Notes on a 65-residue minibinder against a Sphingobacterium lipocalin-like domain

The target is a lipocalin-like domain-containing protein from Sphingobacterium, and the sequence used here may be only one domain of it. Lipocalin folds are generally built around a β-barrel.

Target sequence: MAIGLASCSKETLNYAERDTALNLLRANKWFSVVETTKEEGKEPEVDTLVGDDETQYIEFRANNNAYIMLKDANFAPAIPYSMPEKKTLVFDGVTYQIQESLIGSIKKFTGVNVTGTTTRTIVFTRR

The site combines strand residues with nearby loops, and it has two characters. One part is acidic: Glu35, Glu39, Glu45 and Asp47 on strands, with Asp92 on a loop. The other is largely greasy: Leu49, Ile68, Leu70 and Ile79 on strands, with Phe75, Ala76 and Pro77 on a loop. Lys42, Lys71 and Asp72 add loop charges near the edges.

The binder is a small helical protein, and most of its contacts come from helix 2.

Starting binder sequence: NERLSPEEKERLFEELARRVMEKNGISPDDRRVFDFLKIIARIEYRRVRRAGESIAALYAVMLGQ

The two are predicted to dock like this:
């Protein structure tokens, strides 16, 4: 358990913080997932992947798949995800920078991807 | 590049789910499969829009055309 402070690297701390965030993702059911895409010169488009109701939620599992769970269903679509670094979430092939500290009982987090003139903002909300 | 209202999207996803069920001989009353396929349509719509492709591409992906 004890780590020598003189030998603790920035890389080691990065992965410890990343693993803490992964544990938060995996310990909770996320009942709302909404993405807003804003392209330069266009009105924003809103896409709801998971609505805020009791019938659907995303569950992040240790196998690097996020499952969209349906109440009373025998199957669930899977979306690949990973966290290569602290505050970096790869979700469905898009790399997002998480805007919040994922510590404690946070109920909502925001990921932002900027590619060219397009900004994608995805918001995950738990109860 | 065509944008759909939230209501138009929901109707599209329901239509796609029903068509996939019909193509695969699945009872139209199977609520679990219907809801599952609507979720798939939402995921594929996001991917198709991200790729800059049209709604026709979504139909192709969902129906294997």
């Amino acid at each position: 358990m004890a780590i020598g402070l003189a030998s603790c690297s920035k890389e080691t701390l990065n992965y410890a913080e990343r693993d803490t965030a992964l544990n938060l993702l995996r310990a909770n059911k996320w009942f709302s997932v909404v993405e807003t895409t804003k392209e330069e010169g266009k009105e924003p488009e809103v896409d709801t992947l998971v609505g805020d109701d009791e019938t659907q939620y995303i569950e992040f599992r240790a196998n690097n798949n996020a499952y969209i769970m349906l109440k009373d269903a025998n199957f669930a679509p899977a979306i690949p995800y990973s966290m290569p670094e602290k505050k970096t979430l790869v979700f469905d092939g898009v790399t997002y920078q998480i805007q919040e500290s994922l510590i404690g009982s946070i109920k909502k987090f925001t990921g932002v991807n900027v590619t060219g003139t397009t900004t994608r903002t995805i918001v995950f909300t738990r109860r | 590049n065509e944008r759909l209202s939230p209501e138009e999207k929901e109707r599209l996803f329901e239509e796609l789910a029903r068509r996939v069920m019909e193509k695969n001989g699945i009872s139209p009353d199977d609520r679990r499969v219907f809801d599952f396929l609507k979720i798939i349509a939402r995921i594929e719509y996001r991917r198709v829009r991200r790729a800059g492709e049209s709604i026709a591409a979504l139909y192709a992906v969902m129906l294997g055309q």

At the start, the binder's Lys9, Arg46, Arg47, Arg49 and Arg50 paired with target acids, while Phe36, Ile39, Ile40 and Ile43 covered the greasy part. Nobody has measured binding for any of these designs; the structures and the outcomes are all computed predictions. Each variant below was built on the best design so far, called the baseline, and its swaps were kept only if it was predicted to beat that baseline.

1. The first variant joined Lys9→Arg/Tyr45→Lys. Lys9, on helix 1, formed salt bridges with the target's Glu45 and Asp47 and a hydrogen bond to the backbone of Val46. Tyr45, on helix 2, hydrogen-bonded to Glu45 and lay against Asp47. Together the swaps are computed to be unfavorable, so the baseline stayed as it was. Arg9 kept Glu45 and the Val46 backbone but lost Asp47, while Lys45 gained a salt bridge with Glu45. Both new residues are positively charged, so charge alone does not explain the result; the lost contact with Asp47 may have contributed.

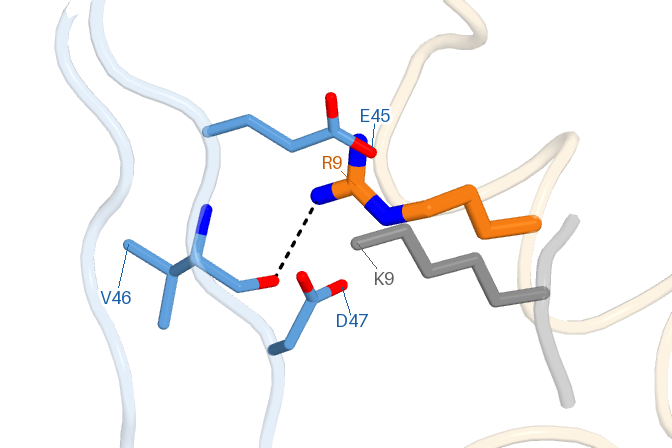
Close-up of Lys9→Arg, with the old side chain in gray, the new one in orange, and the target's Glu45, Val46 and Asp47 in blue. Only one of the repeated predictions is pictured each time, with dashes for its possible hydrogen bonds; the text counts only contacts that most of the models share.

2. Next came Arg3→His/Lys9→Asp. Arg3, in the loop before helix 1, hydrogen-bonded to the backbone of the target's Glu43 and Pro44 and lay along Glu43 and Glu45. Lys9 had the acidic partners described above. The predicted effect is negative, and neither swap was kept. His3 held on to Glu45 only, and Asp9 had no lasting contact with the target. A likely factor is charge: an aspartate facing Glu45 and Asp47 should be repelled where lysine was attracted. The pair was not separated, so His3 may share the blame.

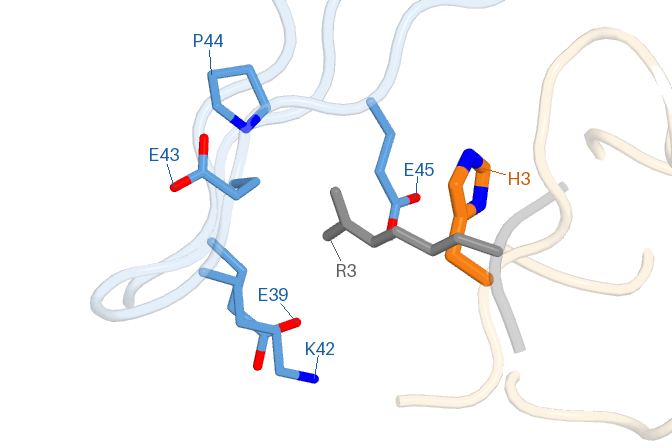
Close-up of Arg3→His, with the target's Glu39, Lys42, Glu43, Pro44 and Glu45.

3. This variant carried one swap, Arg49→Leu, on helix 2. Arg49 formed a salt bridge with the target's Glu45. The change is computed to be strongly unfavorable, and the baseline kept its arginine. Leu49 made no lasting contact with the target, and the binder's Tyr45 also lost its hydrogen bond to Glu45. The simplest inference is that leucine, being uncharged and greasy, cannot replace a positive charge beside an acid.

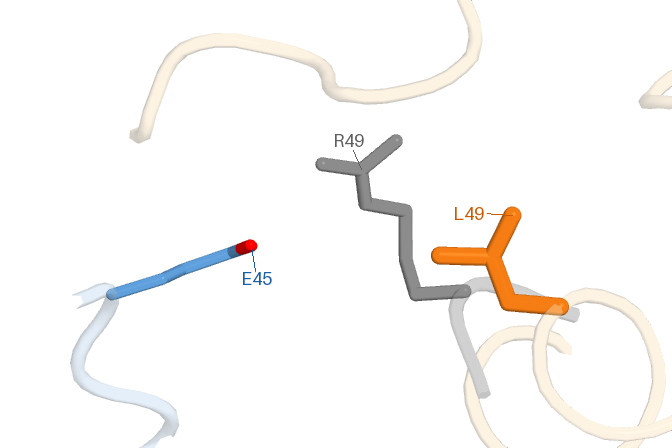
Close-up of Arg49→Leu, with the target's Glu45.

4. Two neighbors changed together in Arg49→Asn/Arg50→Tyr. Arg49 paired with the target's Glu45. Arg50 formed a salt bridge with Asp92, hydrogen-bonded to its backbone, and rested on Val94 and Arg120. The predicted effect is negative, so both arginines remained. Asn49 made no lasting contact, while Tyr50 still covered Val94 and Arg120 but lost Asp92. Both swaps removed a positive charge that had an acidic partner, which probably hurt, though the share due to each is unknown.

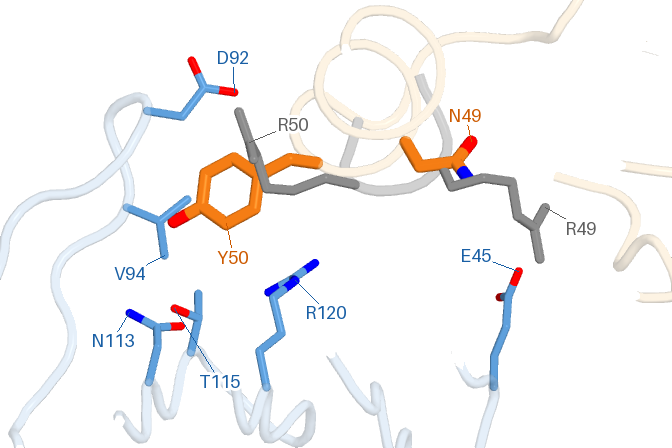
Close-up of Arg49→Asn/Arg50→Tyr, with the target's Glu45, Asp92, Val94, Asn113, Thr115 and Arg120.

5. The next pair was Arg46→Leu/Arg49→Phe. Arg46, on helix 2, bridged to the target's Glu35 and Asp92, lay against Leu49 and hydrogen-bonded to Tyr96. Arg49 again held Glu45. Together the swaps are computed to be strongly unfavorable, and the baseline was unchanged. The model gave no reliable placement for this variant, so its new contacts cannot be read. Losing two positive charges from an acidic area is a plausible cause, but the pair does not show which loss mattered more.

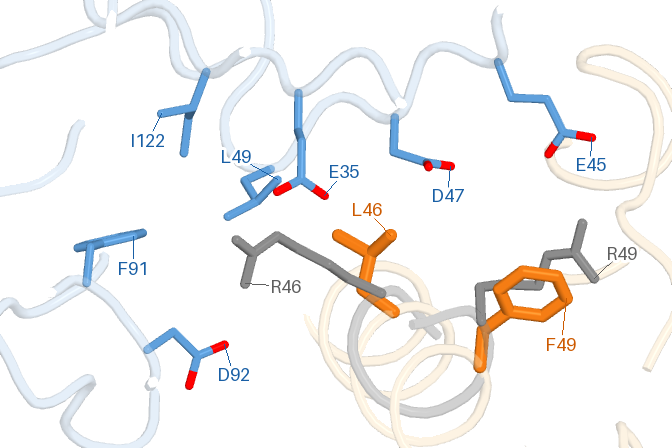
Close-up of Arg46→Leu/Arg49→Phe, with the target's Glu35, Glu45, Asp47, Leu49, Phe91, Asp92 and Ile122.

6. Asn1→Gln/Val61→Leu changed the binder's first residue and a position on helix 3. Neither old residue had a lasting contact with the target. The predicted effect is about neutral, and the swaps were not carried forward. Gln1 came only faintly near the target's Lys42, and Leu61 stayed out of contact. Arg3 picked up salt bridges with Glu39 and Glu45, yet the prediction did not improve. Both swaps were mild and sat away from the main contacts, which fits a flat result.

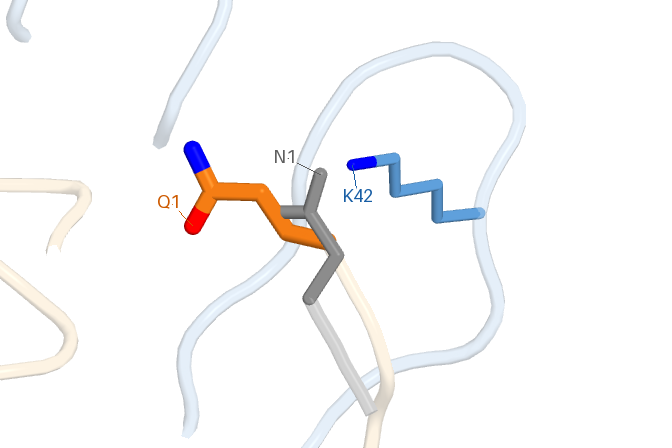
Close-up of Asn1→Gln, with the target's Lys42.

7. Arg42→Asn/Arg47→Tyr returned to helix 2. Arg42 hydrogen-bonded to the target's Gln56, and Arg47 lay against Asp92 and formed a salt bridge with it. This variant is computed to be strongly unfavorable, and both arginines stayed. No dependable pose came out of the model, so there are no new contacts to interpret. Removing two positive charges near an acidic surface may be the reason, but neither swap can be blamed alone.

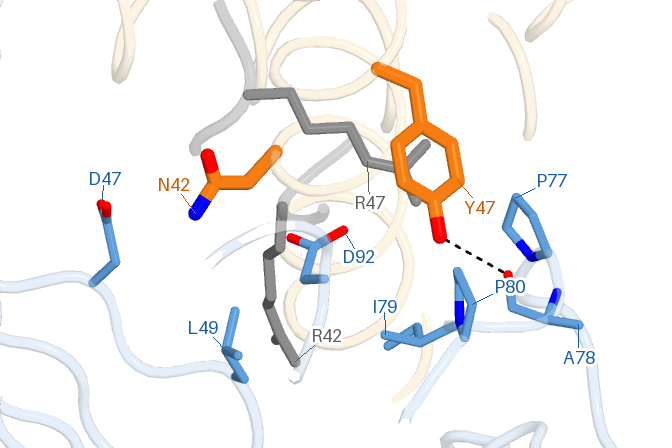
Close-up of Arg42→Asn/Arg47→Tyr, with the target's Asp47, Leu49, Pro77, Ala78, Ile79, Pro80 and Asp92.

8. Arg32→Glu/Arg49→Lys reversed one charge and preserved another. Arg32, near the start of helix 2, hydrogen-bonded to the backbone of the target's Asp72; Arg49 bridged to Glu45. The predicted effect is roughly neutral, so the baseline did not move. Glu32 only skimmed Leu70 and Lys71, and Lys49 was only loosely near Glu45. Lysine keeps the positive charge at 49, which may be why this variant avoided a large penalty. Arg32 also looked dispensable here.

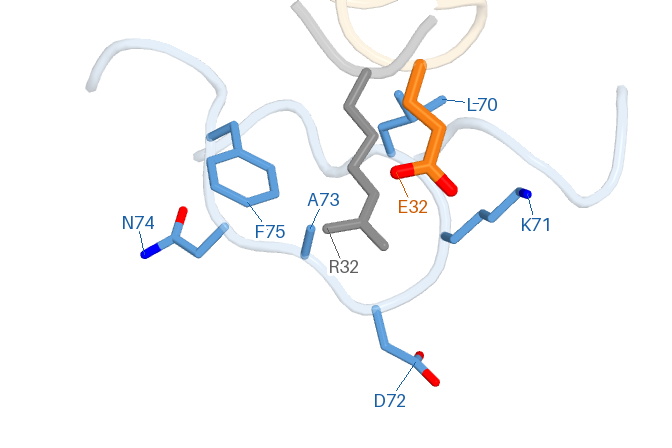
Close-up of Arg32→Glu, with the target's Leu70, Lys71, Asp72, Ala73, Asn74 and Phe75.

9. Phe36→Ile/Arg49→Tyr touched both halves of the site. Phe36 sat against the target's Phe75 and Pro77, and Arg49 paired with Glu45. The combination is computed to be unfavorable, and it was dropped. Ile36 met Ala73 and Phe75 but lost Pro77. Tyr49 hydrogen-bonded to Glu39 and lay against Glu45. One swap removed an aromatic ring from a greasy patch and the other removed a positive charge among acids; either could be responsible.

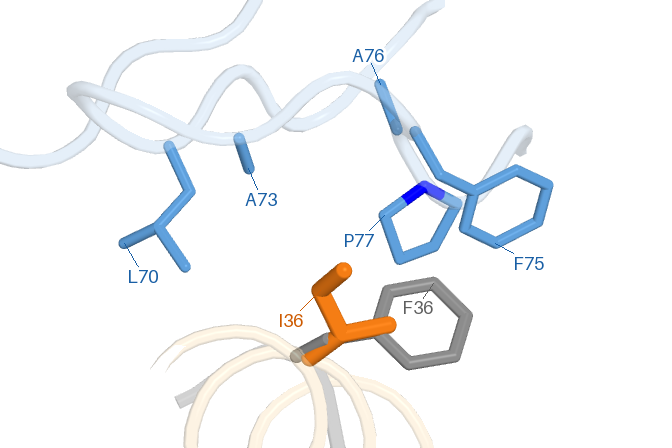
Close-up of Phe36→Ile, with the target's Leu70, Ala73, Phe75, Ala76 and Pro77.

10. Arg46→Met was tried alone. Arg46 had its salt bridges with the target's Glu35 and Asp92, its contact with Leu49 and its hydrogen bond to Tyr96. The swap is computed to be favorable, and Met46 joined the baseline. The methionine lay against Glu35 and Asp47, while the binder's Arg42 turned to form a salt bridge with Asp47 and a hydrogen bond to the Thr48 backbone. The gain despite lost charge pairs is not obvious from contacts. One possibility is that a flexible, uncharged side chain costs less to bury than an arginine.

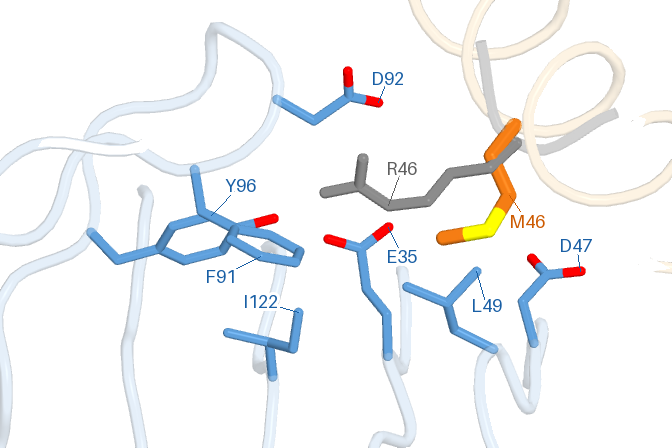
Close-up of Arg46→Met, with the target's Glu35, Asp47, Leu49, Phe91, Asp92, Tyr96 and Ile122.

11. On the Met46 baseline, the next variant was Lys9→Asn/Phe36→Trp. Lys9 still bridged to the target's Glu45 and Asp47, and Phe36 covered Leu70, Phe75 and Pro77. The predicted effect is strongly negative, and neither swap was kept. Asn9 retained only a slight touch on Asp47. Trp36 kept all of the old partners and added Ala76. Since the tryptophan contacts looked full, the loss of positive charge at 9 is a reasonable suspect, but the larger ring could also have cost something the contacts do not show.

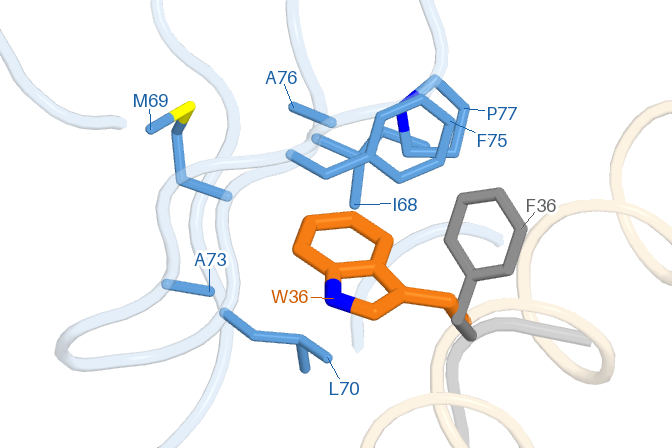
Close-up of Phe36→Trp, with the target's Ile68, Met69, Leu70, Ala73, Phe75, Ala76 and Pro77.

12. Ile39→Gly/Val61→Leu came next. Ile39, in the middle of helix 2, rested on the target's Ile68, Leu70 and Pro77; Val61 had no lasting contact. The pair is computed to be strongly unfavorable, and the baseline kept both old residues. The model reached no trustworthy pose. Glycine has no side chain to cover a greasy patch, and it tends to loosen helices, so it is the likelier cause. Val61→Leu had also been part of an earlier neutral pair, though that does not fully clear it here.

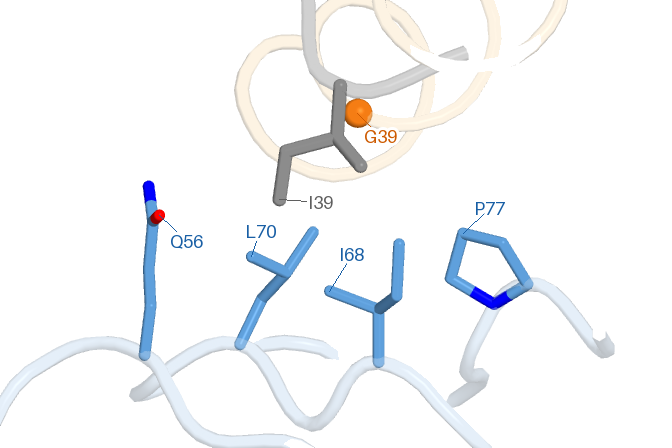
Close-up of Ile39→Gly, with the target's Gln56, Ile68, Leu70 and Pro77.

13. Arg32→Gly/Phe36→Tyr followed. Arg32 now lay against the target's Asp72, and Phe36 covered Leu70, Phe75 and Pro77. The predicted effect is positive, and both swaps entered the baseline. Gly32 had only slight contact with Asp72 and Ala73. Tyr36 rested on Phe75, Ala76 and Pro77, giving up Leu70. Tyrosine keeps an aromatic ring while adding a polar group, which may suit a patch at the edge of a loop. The contacts do not say which swap brought the gain.

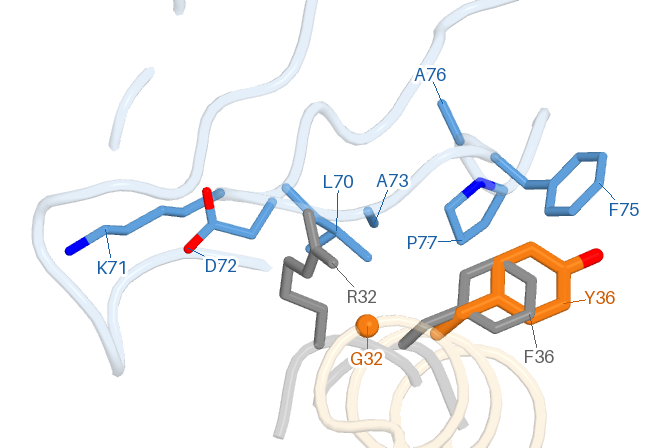
Close-up of Arg32→Gly/Phe36→Tyr, with the target's Leu70, Lys71, Asp72, Ala73, Phe75, Ala76 and Pro77.

14. With Gly32, Tyr36 and Met46 in place, the variant was Ile39→Phe/Arg49→Thr. Ile39 held the target's Ile68, Leu70 and Pro77, and Arg49 now bridged to both Glu39 and Glu45. The combination is computed to be strongly unfavorable, and it was set aside. Its pose was too uncertain to read. Threonine removes the positive charge facing two acids, a likely problem; the bulkier phenylalanine may also fit poorly, but this pair cannot settle that.

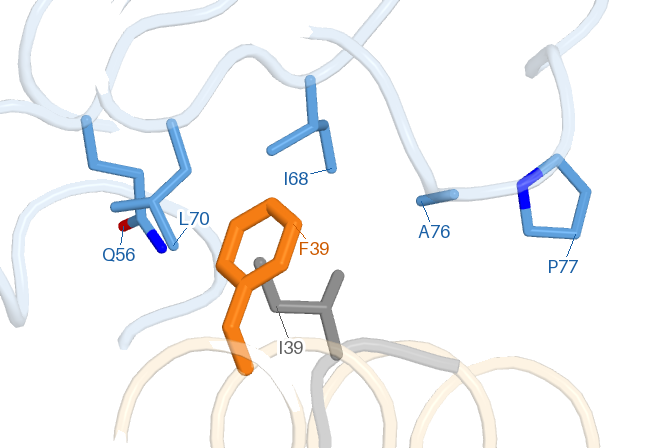
Close-up of Ile39→Phe, with the target's Gln56, Ile68, Leu70, Ala76 and Pro77.

15. Asp35→Arg/Ile39→Met changed two helix 2 positions. Asp35 only grazed the target's Leu70, while Ile39 covered Ile68, Leu70 and Pro77. The pair is computed to be favorable, and both swaps were carried forward. Arg35 formed a salt bridge with Asp72, hydrogen-bonded to the Lys71 backbone and lay along Lys71. Met39 kept the old greasy partners and added Leu49. An arginine can attract Asp72 where an aspartate would repel it, and methionine is flexible and still greasy. The two effects were not separated.

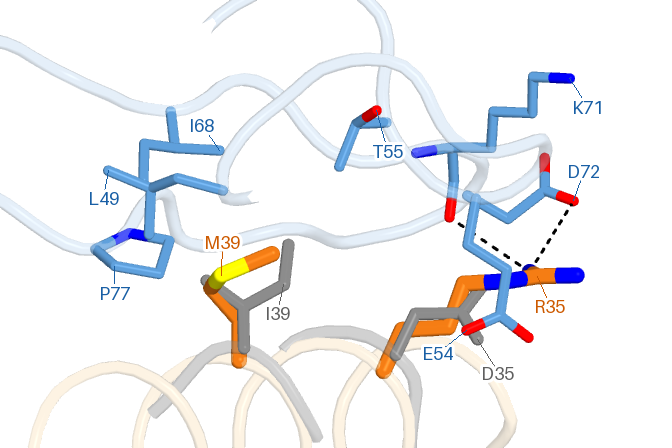
Close-up of Asp35→Arg/Ile39→Met, with the target's Leu49, Glu54, Thr55, Ile68, Lys71, Asp72 and Pro77.

16. Arg49→Lys was now tested by itself. Arg49 bridged to the target's Glu39 and Glu45. The predicted effect is about neutral, so the baseline kept arginine. Lys49 lay against Glu45 and formed salt bridges with Glu45 and Asp47, exchanging one acidic partner for another. That fits the idea that positive charge matters more at this position than the exact side chain.

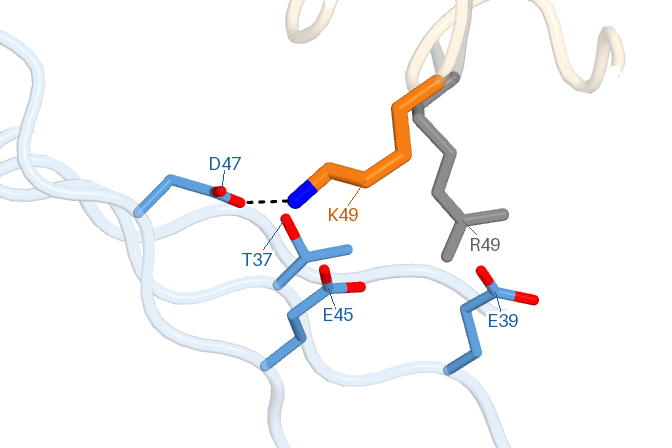
Close-up of Arg49→Lys, with the target's Thr37, Glu39, Glu45 and Asp47.

17. The variant after that was Ile40→Arg/Arg42→Lys. Ile40 touched the target's Pro77, and Arg42 formed a salt bridge with Asp47. Together the swaps are computed to be close to neutral, and they were not adopted. Arg40 still lay against Pro77. Lys42 moved to Thr48 and Leu49, hydrogen-bonded to the Thr48 backbone and bridged to Asp52. Lysine preserved the positive charge at 42, and the long arginine could still reach Pro77, which may explain the small net change.

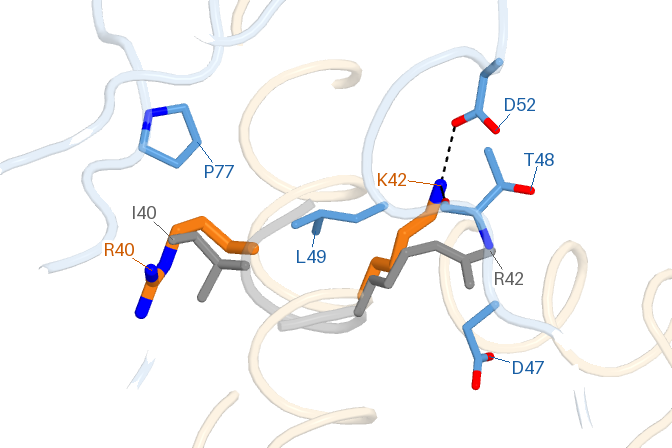
Close-up of Ile40→Arg/Arg42→Lys, with the target's Asp47, Thr48, Leu49, Asp52 and Pro77.

The overall best is therefore the baseline set by Asp35→Arg/Ile39→Met. Relative to the start it carries Arg32→Gly, Asp35→Arg, Phe36→Tyr, Ile39→Met and Arg46→Met, and the combined predicted effect is strongly positive.

Final binder sequence: NERLSPEEKERLFEELARRVMEKNGISPDDRGVFRYLKMIARIEYMRVRRAGESIAALYAVMLGQ

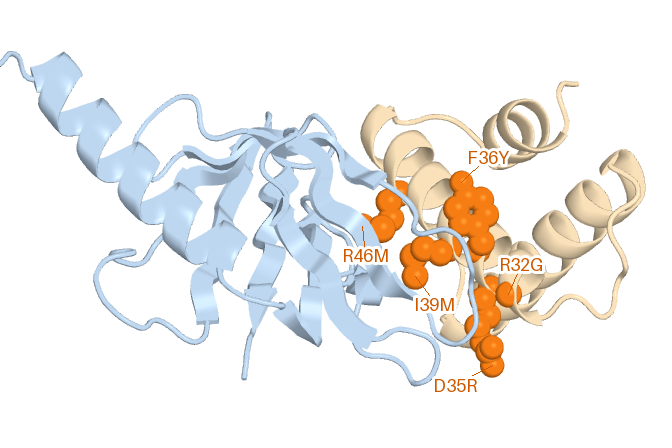
The whole final complex, with the target in pale blue, the binder in pale orange, and the side chains that differ from the start as orange spheres.

What does this target want from a binder? The predictions favor positive charge opposite its acids. Position 49 gives the clearest case: lysine matched arginine when tested alone, leucine alone was strongly unfavorable, and every pair that put an uncharged residue there also lost ground. Lysine at 9 is the best choice seen so far, since every pair that replaced it did worse, but none isolated it. Keeping Arg47 and Arg50 near Asp92 is also sensible, with the same caution. At 42, lysine was tolerated, while asparagine appeared only in a failing pair.

More positive charge is not always better. At 46, methionine alone was predicted to improve on arginine, even beside acids. At 35, arginine facing Asp72 came with a gain, though Met39 arrived with it.

Over the greasy patch, the predictions favor a flexible greasy side chain at 39, with methionine the best seen, and an aromatic at 36, with tyrosine the best seen. Avoid glycine at 39, and treat phenylalanine there, or isoleucine and tryptophan at 36, as doubtful rather than excluded, because each was tested alongside another risky swap. Position 32 seems not to need its arginine, and position 40 tolerated a change to arginine within a neutral pair.